The target was an addiction module toxin from the Patescibacteria group, possibly a single domain of the full protein.

Target sequence: MYSIIRTKAFERSYKRLKQSGMKEQVIDSLKNVIDTLASGKTLASNHRDHKLTGYFSEYRECHVRPNLLLVYQIDHGNLILILVDIGSHPYLFG

Starting minibinder, 84 residues: QDLNFTSGFNPLDFLNEQRGKKDKYEARAIWRDKKSNTYIVLFEDKKGREVEVKIKPSVLKKLLNEDKKAAKEILKEARKKFKQ

Backbone model:
């Protein structure tokens, strides 16, 4: 089981999404994605999990929903999952 | 309602709790540098100045176990860098 670490950016972005009315179904999808990653398991293909390029090349992203992305890092050797940020593509990369 | 990823232990919060009154900065982020096999903790002061402290994975694991000595050593390094 991986240790989960949240950045302050992730915490702020998640709080903002919750305050804007994030539905329970979306929260459950996010929990399932994070639990899957924290178990060391591969995400299903519909989450389109992949490495970012360029400046963000040490990061991965996956789709919790088509327009909601989770940005993360994972260290399988040390069993550490870092939740870097969350949001829509324009919010994160815009 | 209580999700592990929103309410559980956070080593960044633990670092901030171990600050002394002279430590006018906050741990805000951490990321892994695969090339050097280190983790980088980002601290920011009230003026927006940022410093980075590199720690080994073993030190991060000590933070995850709430090791106050490891936290204070990281904070000491951050304090030193802010004085440069």
């Amino acid at each position: 089981m991986y240790s989960i670490i949240r950045t302050k950016a992730f915490e702020r972005s998640y709080k903002r999404l919750k305050q804007s009315g994030m539905k329970e179904q979306v929260i459950d999808s996010l929990k399932n994605v994070i639990d899957t990653l924290a178990s060391g398991k591969t995400l299903a293909s519909n989450h389109r999990d992949h490495k970012l390029t360029g400046y963000f090349s040490e990061y991965r992203e996956c789709h919790v929903r088509p327009n909601l992305l989770l940005v993360y890092q994972i260290d399988h050797g040390n069993l550490i999952l870092i939740l870097v940020d969350i949001g829509s593509h324009p919010y994160l990369f815009g | 309602q209580d999700l592990n990823f929103t309410s559980g232990f956070n080593p960044l919060d633990f670092l901030n709790e171990q600050r002394g009154k002279k430590d006018k900065y906050e741990a805000r982020a951490i990321w892994r540098d695969k090339k050097s096999n280190t983790y980088i903790v980002l601290f920011e002061d009230k003026k927006g100045r940022e410093v980075e402290v590199k720690i080994k994975p073993s030190v991060l694991k000590k933070l995850l176990n709430e090791d106050k000595k490891a936290a204070k050593e990281i904070l000491k390094e951050a304090r030193k860098k802010f004085k440069q």

The site included a hydrophobic pocket around target Phe10, Tyr14, Leu30 and Ile34, and a strand surface bearing Ile5, Ile80 and Ile82. Its charged residues included Arg6, Lys8, Glu11, Arg12, Glu58 and Asp75. All structures and outcomes here were computed, and none was measured. Each mutant was made from the best design so far, called the incumbent.

## Mutant 1: R28S and Y39H

Binder Arg28 shared a backbone hydrogen bond with target Lys8 and lay near the like-charged Arg12. Binder Tyr39, on the second strand, hydrogen-bonded to target Asp75 and packed against Ile80 and Ile82. The short version for this pair: likely much worse binding.

Both hydrogen bonds survived, but His39 lacked the tyrosine's packing, and binder Phe5 lost contact with target Arg6 and Phe10. Uncovering the isoleucines was a plausible cause, though neither mutation was tested alone.

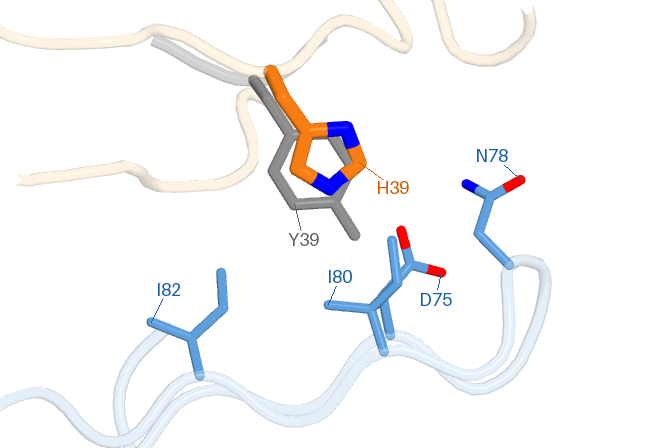
Y39H with target Asp75, Ile80 and Ile82, showing the old side chain in gray, the new in orange and target residues in blue. In every panel, a dashed line is a polar contact in that particular model; the description keeps to bonds found in a majority of the models.

## Mutant 2: R28E and E50K

This pair reversed two binder charges: Arg28, on the first strand near target Arg12, and Glu50, on the third strand without lasting target contact. It was expected to improve binding, and became the incumbent.

Glu28 kept the backbone bond to target Lys8, packed against that residue and formed a salt bridge with Arg12. Since Lys50 stayed off the interface, relief of charge repulsion at position 28 was the likelier explanation.

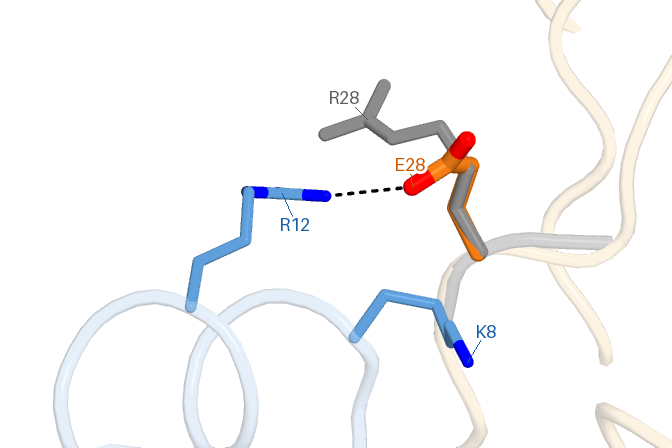
R28E with target Lys8 and Arg12.

## Mutant 3: N10I and R32L

Binder loop residue Asn10 hydrogen-bonded to target Glu11 and the Arg6 backbone. Binder Arg32 formed a salt bridge with target Asp75. Predicted engagement of the target waned sharply.

Both replacements packed against the old partners without those polar bonds, and the binder's contacts around target Lys8 rearranged. Covering carboxylates with nonpolar groups may have been costly at either position.

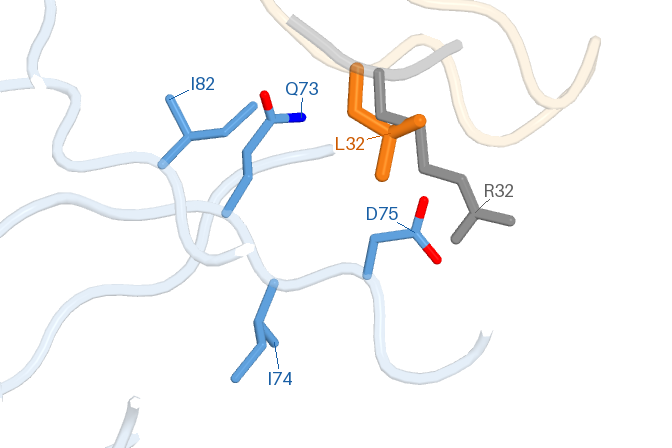
R32L with target Gln73, Ile74, Asp75 and Ile82.

## Mutant 4: N10E and A27Q

Binder Asn10 linked target Arg6 and Glu11, while binder Ala27 only grazed target Lys8. Modelled binding after these mutations was much weaker.

Glu10 gained a salt bridge to target Arg6 but put a negative charge beside Glu11, and binder Gly8 and Glu28 lost their backbone bonds to the target. Gln27 remained marginal, suggesting that repulsion and loop distortion outweighed the new bridge.

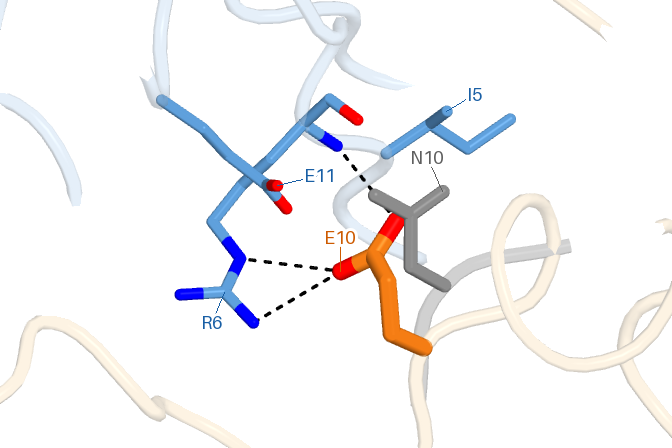
N10E with target Ile5, Arg6 and Glu11.

## Mutant 5: W31R and K34F

Binder Trp31, on the first strand, brushed target Tyr59, Gln73 and Ile82, and Lys34 in the following loop scarcely reached target Glu58. The variant was predicted to bind more strongly than the incumbent, and both mutations were carried forward.

Arg31 packed against target Tyr59. Phe34 lay against target Glu58 and Asp75, with a backbone hydrogen bond to Glu58. Binder Ala29 and Ile30 also settled onto target Thr7 and Ile82, respectively. A closer fit along this strand probably helped, but the credit belonged to the pair.

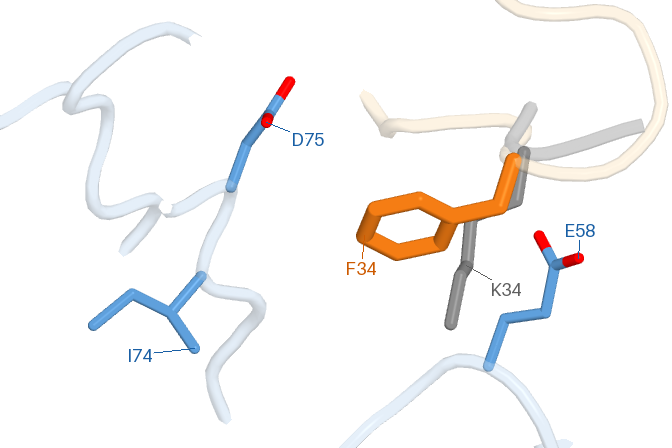
K34F with target Glu58, Ile74 and Asp75.

## Mutant 6: G8S and P57I

Binder Gly8 made a backbone hydrogen bond to target Arg6, and Pro57 in the binder's second helix grazed target Asn78. In short, binding was likely unchanged, so the incumbent stayed.

Ser8 added a hydrogen bond to Arg6, and Ile57 packed against Asn78. Losses elsewhere, including binder Lys61's bond to the Asn78 backbone, may have offset these gains.

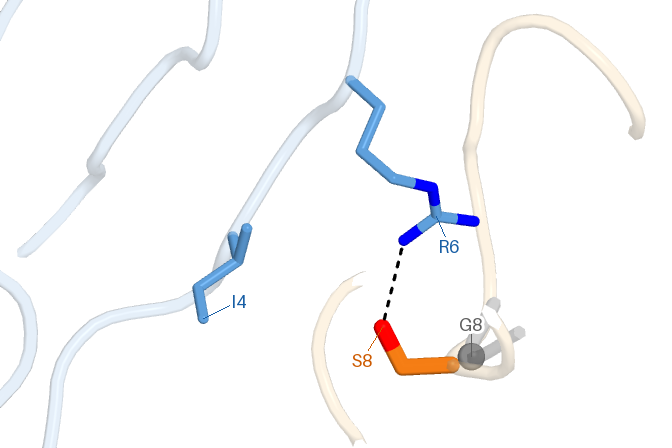
G8S with target Ile4 and Arg6.

## Mutant 7: D2E and T6Y

In the binder's N-terminal loop, Asp2 skimmed target Lys31 and Thr6 rested on target Tyr14. The mutations were expected to leave binding about as it was.

Glu2 found no stable partner, and Tyr6 still packed against Tyr14. The larger ring apparently offered nothing beyond threonine.

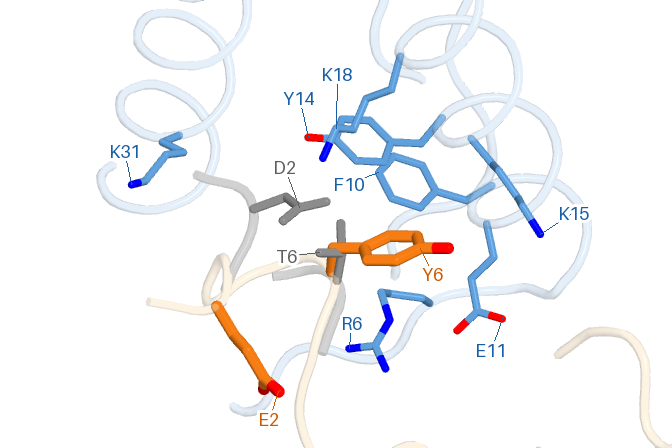
T6Y and D2E with target residues including Tyr14 and Lys31.

## Mutant 8: P11V and R32H

Binder Pro11, in the first helix, packed against target Ile5, while binder Arg32 paired with target Asp75. Computed engagement persisted essentially unchanged.

Val11 retained the packing, and His32 replaced the salt bridge with a hydrogen bond. Set beside the leucine in mutant 3, this suggested that a polar partner could satisfy Asp75 without a full positive charge.

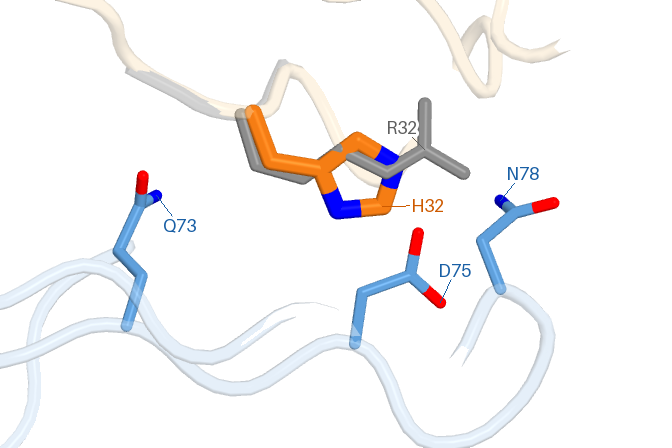
R32H with target Gln73, Asp75 and Asn78.

## Mutant 9: N10Q and I30R

Binder Asn10 bonded to target Arg6 and Glu11, and binder Ile30 sat against target Ile82. Predicted binding afterward was far weaker.

Gln10 bonded to the backbones of target Ile4 and Arg6 but released Glu11, while Arg30 left Ile82. The binder also lost packing at target Thr7 and its Gly8 backbone bond. Either the longer amide or a charge on the hydrophobic surface could have disturbed the fit.

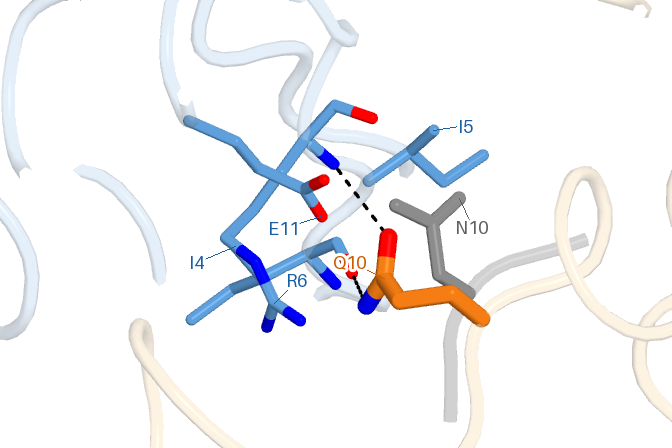
N10Q with target Ile4, Ile5, Arg6 and Glu11.

## Mutant 10: D2E and G8D

Binder Asp2 hardly met target Lys31, and binder Gly8 held target Arg6 through a backbone bond. The verdict: likely no real change in binding.

Glu2 stayed peripheral, and Asp8 kept the backbone bond without forming a salt bridge. As with serine, the side chain at position 8 seemed to matter little.

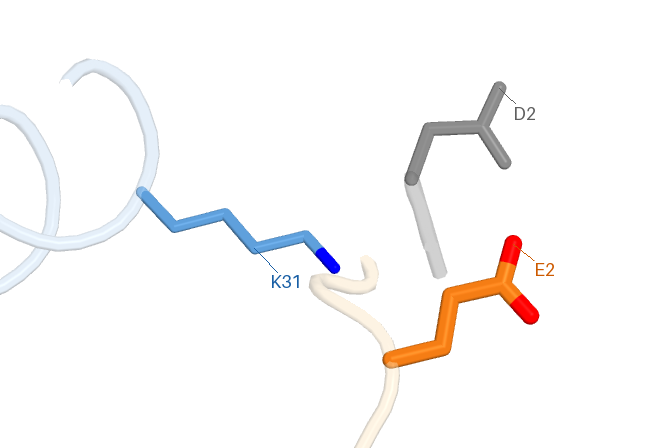
D2E with target Lys31, the old binder superimposed on the new pose.

## Mutant 11: I30R and L64I

Binder Ile30 contacted target Ile82, and Leu64 in the binder's second helix contacted target Ile5. These mutations were expected to weaken binding greatly.

Arg30 shifted to target Ile5 and Ile64 to target Ser3, while packing at target Thr7 again disappeared. A second large drop with I30R pointed to arginine fitting poorly among the isoleucines, although it was never isolated.

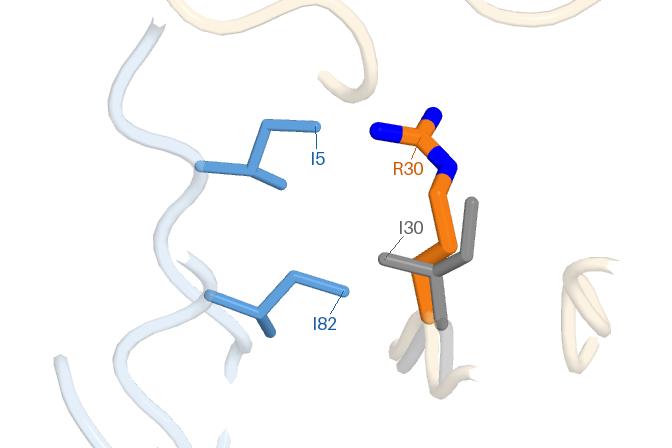
I30R with target Ile5 and Ile82.

## Mutant 12: F5M and D33N

Binder Phe5 filled the pocket of target Phe10, Tyr14, Leu30, Lys31, Ile34 and Leu83. Binder Asp33 lay near the like-charged target Glu58. Modelled engagement held roughly steady.

Met5 kept all the pocket contacts except Leu83, consistent with a flexible hydrophobic chain standing in for the ring. Asn33 removed the repulsion, but binder Phe34 lost its hold on Glu58, possibly cancelling any benefit.

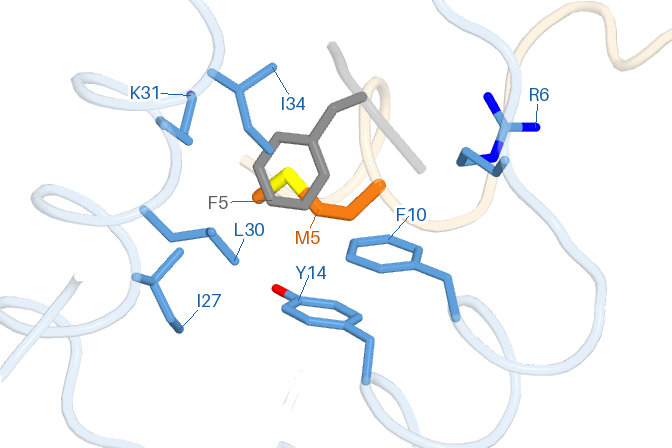
F5M with target residues including Phe10, Tyr14, Leu30 and Ile34.

## Mutant 13: F5L and F9P

Binder Phe5 occupied the pocket, whereas binder Phe9 only brushed target Ile4 and Arg6. Computed binding after the change was about the same.

Leu5 reached only target Phe10 and Ile34 and lost the backbone bond to Arg6, while Pro9 made no lasting contact. The contacts did not explain why these losses were tolerated.

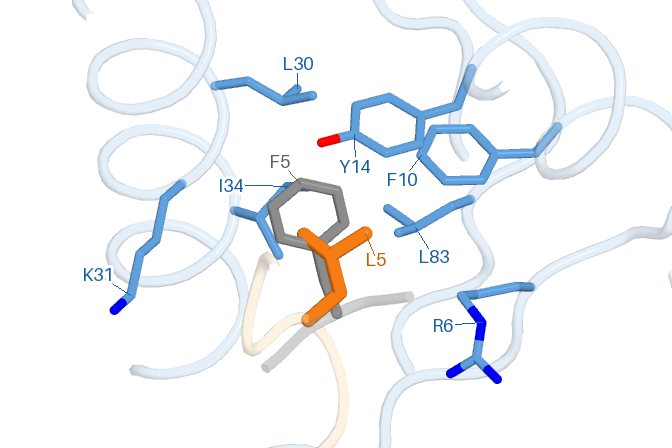
F5L with target residues including Arg6, Phe10, Ile34 and Leu83.

## Mutant 14: K35P and L60D

Binder loop residue Lys35 grazed target Glu58, and Leu60 in the binder's second helix covered target Ile5 and Ile80. The variant was predicted to bind far less strongly than the incumbent.

The binder could not be placed reliably, so no new contacts could be read. Burying aspartate against isoleucines was a plausible cause, though proline might also have distorted the loop.

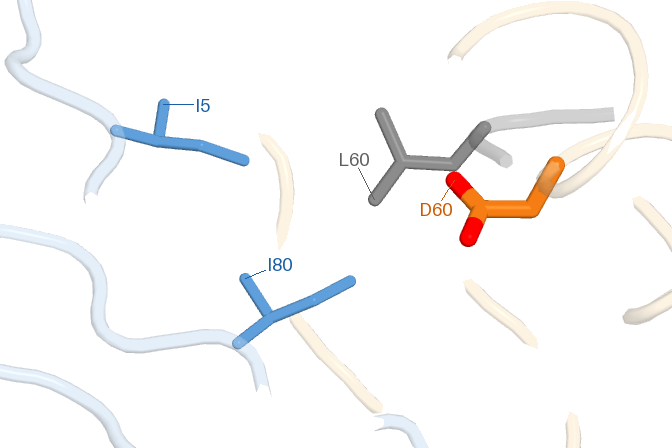
L60D with target Ile5 and Ile80.

## Mutant 15: R31W and P57E

Binder Arg31, here returned to tryptophan, had packed against target Tyr59, while binder Pro57 lightly touched target Asn78. The short version: likely worse binding.

Trp31 made only glancing contacts, and neighboring binder residues lost packing against target Asp75 and Ile82. Glu57 gained a hydrogen bond to Asn78. Together with mutant 5, this suggested that Arg31 helped seat the strand, although a cost from Glu57 remained possible.

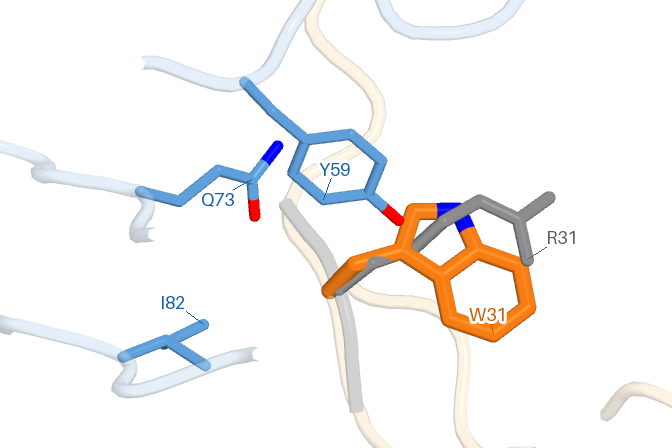
R31W with target Tyr59, Gln73 and Ile82.

## Mutant 16: F34Y and K62A

Binder Phe34 lay against target Glu58 and Asp75, and binder Lys62 had no regular target partner. The pair was expected to leave binding much as it was.

Tyr34 still packed against Glu58 but traded its other contacts for a hydrogen bond to the target Ile74 backbone. Either aromatic ring appeared to serve.

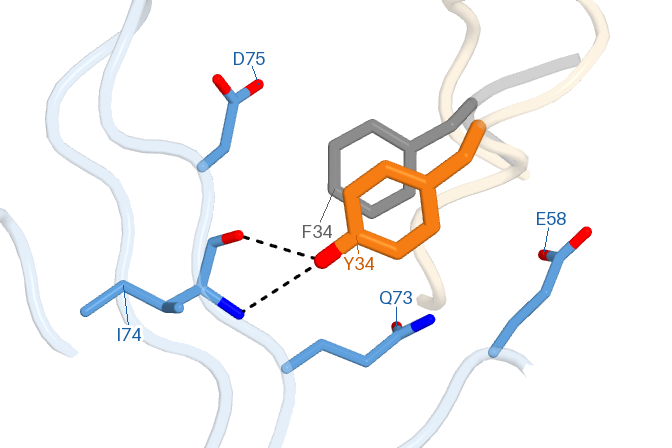
F34Y with target Glu58, Gln73, Ile74 and Asp75.

## Mutant 17: E28H and K61L

Binder Glu28 contacted target Lys8 and bridged to Arg12, while binder Lys61 bonded to the target Asn78 backbone. Predicted engagement remained about level.

His28 kept the Lys8 contacts without the salt bridge, and Leu61 lost the hydrogen bond. The gain in mutant 2 may therefore have owed more to removing arginine than to forming an ion pair.

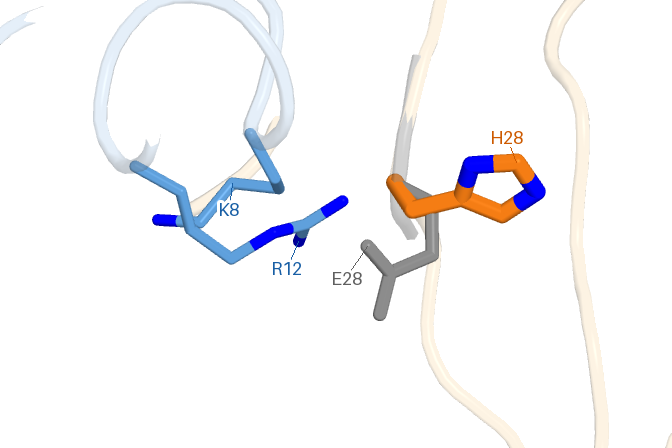
E28H with target Lys8 and Arg12.

## Mutant 18: F5W and P57N

Binder Phe5 sat in the hydrophobic pocket, and binder Pro57 just reached target Asn78. Modelled binding after these mutations was about the same.

Trp5 gained target Ile4 and lost Leu83, while Asn57 packed against Asn78. The pocket seemed to accept a larger ring without rewarding it.

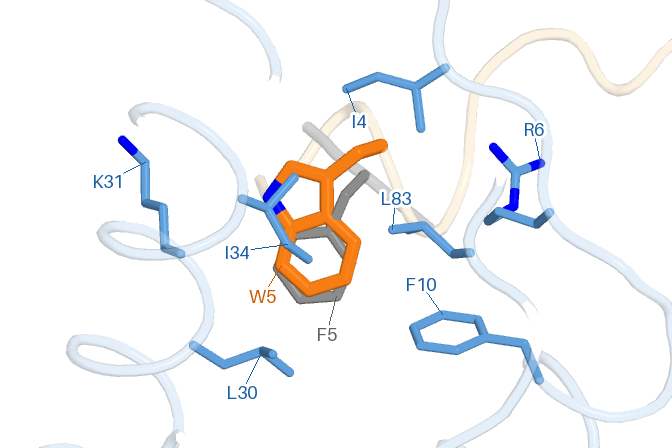
F5W with target residues including Ile4, Phe10, Leu30 and Ile34.

## The final design and what the target favored

The best design was mutant 5, which carried R28E, W31R, K34F and E50K. It was predicted to bind far better than the start, with a confidently modelled interface.

Final sequence: QDLNFTSGFNPLDFLNEQRGKKDKYEAEAIRRDFKSNTYIVLFEDKKGRKVEVKIKPSVLKKLLNEDKKAAKEILKEARKKFKQ

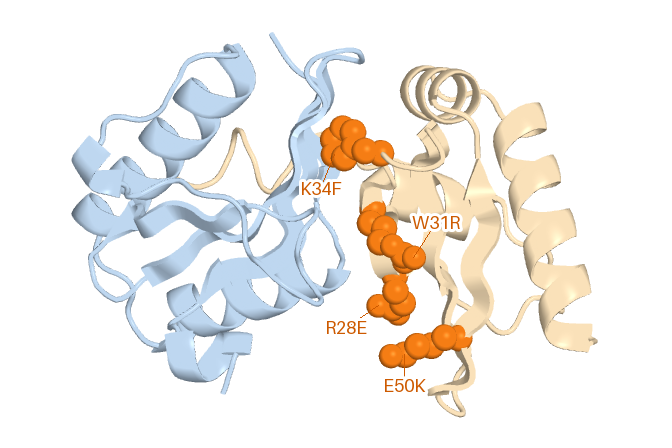
The final complex, with the target pale blue, the binder pale orange and side chains that differ from the start as orange spheres.

The predictions favored hydrophobic cover for target Ile5, Ile80 and Ile82, supplied by binder Pro11, Ile30, Tyr39, Leu60 and Leu64. Mutants with a charge at binder position 30 or 60, or histidine at 39, fared far worse. The pocket around target Phe10 was more forgiving, accepting phenylalanine, methionine, leucine or tryptophan at binder position 5.

Among polar contacts, they favored keeping binder Asn10 between the target Arg6 backbone and Glu11, since every mutant replacing it fell sharply. They also favored glutamate or histidine over arginine at binder position 28, facing target Arg12, and a hydrogen-bond donor at 32, facing target Asp75. Nearby, the preferred binder residues were arginine at 31, against target Tyr59, and an aromatic ring at 34, against target Glu58.

Because all mutations came in pairs, these preferences remained inferences. Extra contacts from binder positions 8 and 57 brought no predicted gain, whereas the improvements accompanied less charge repulsion and closer packing along the binder's first strand and the loop after it.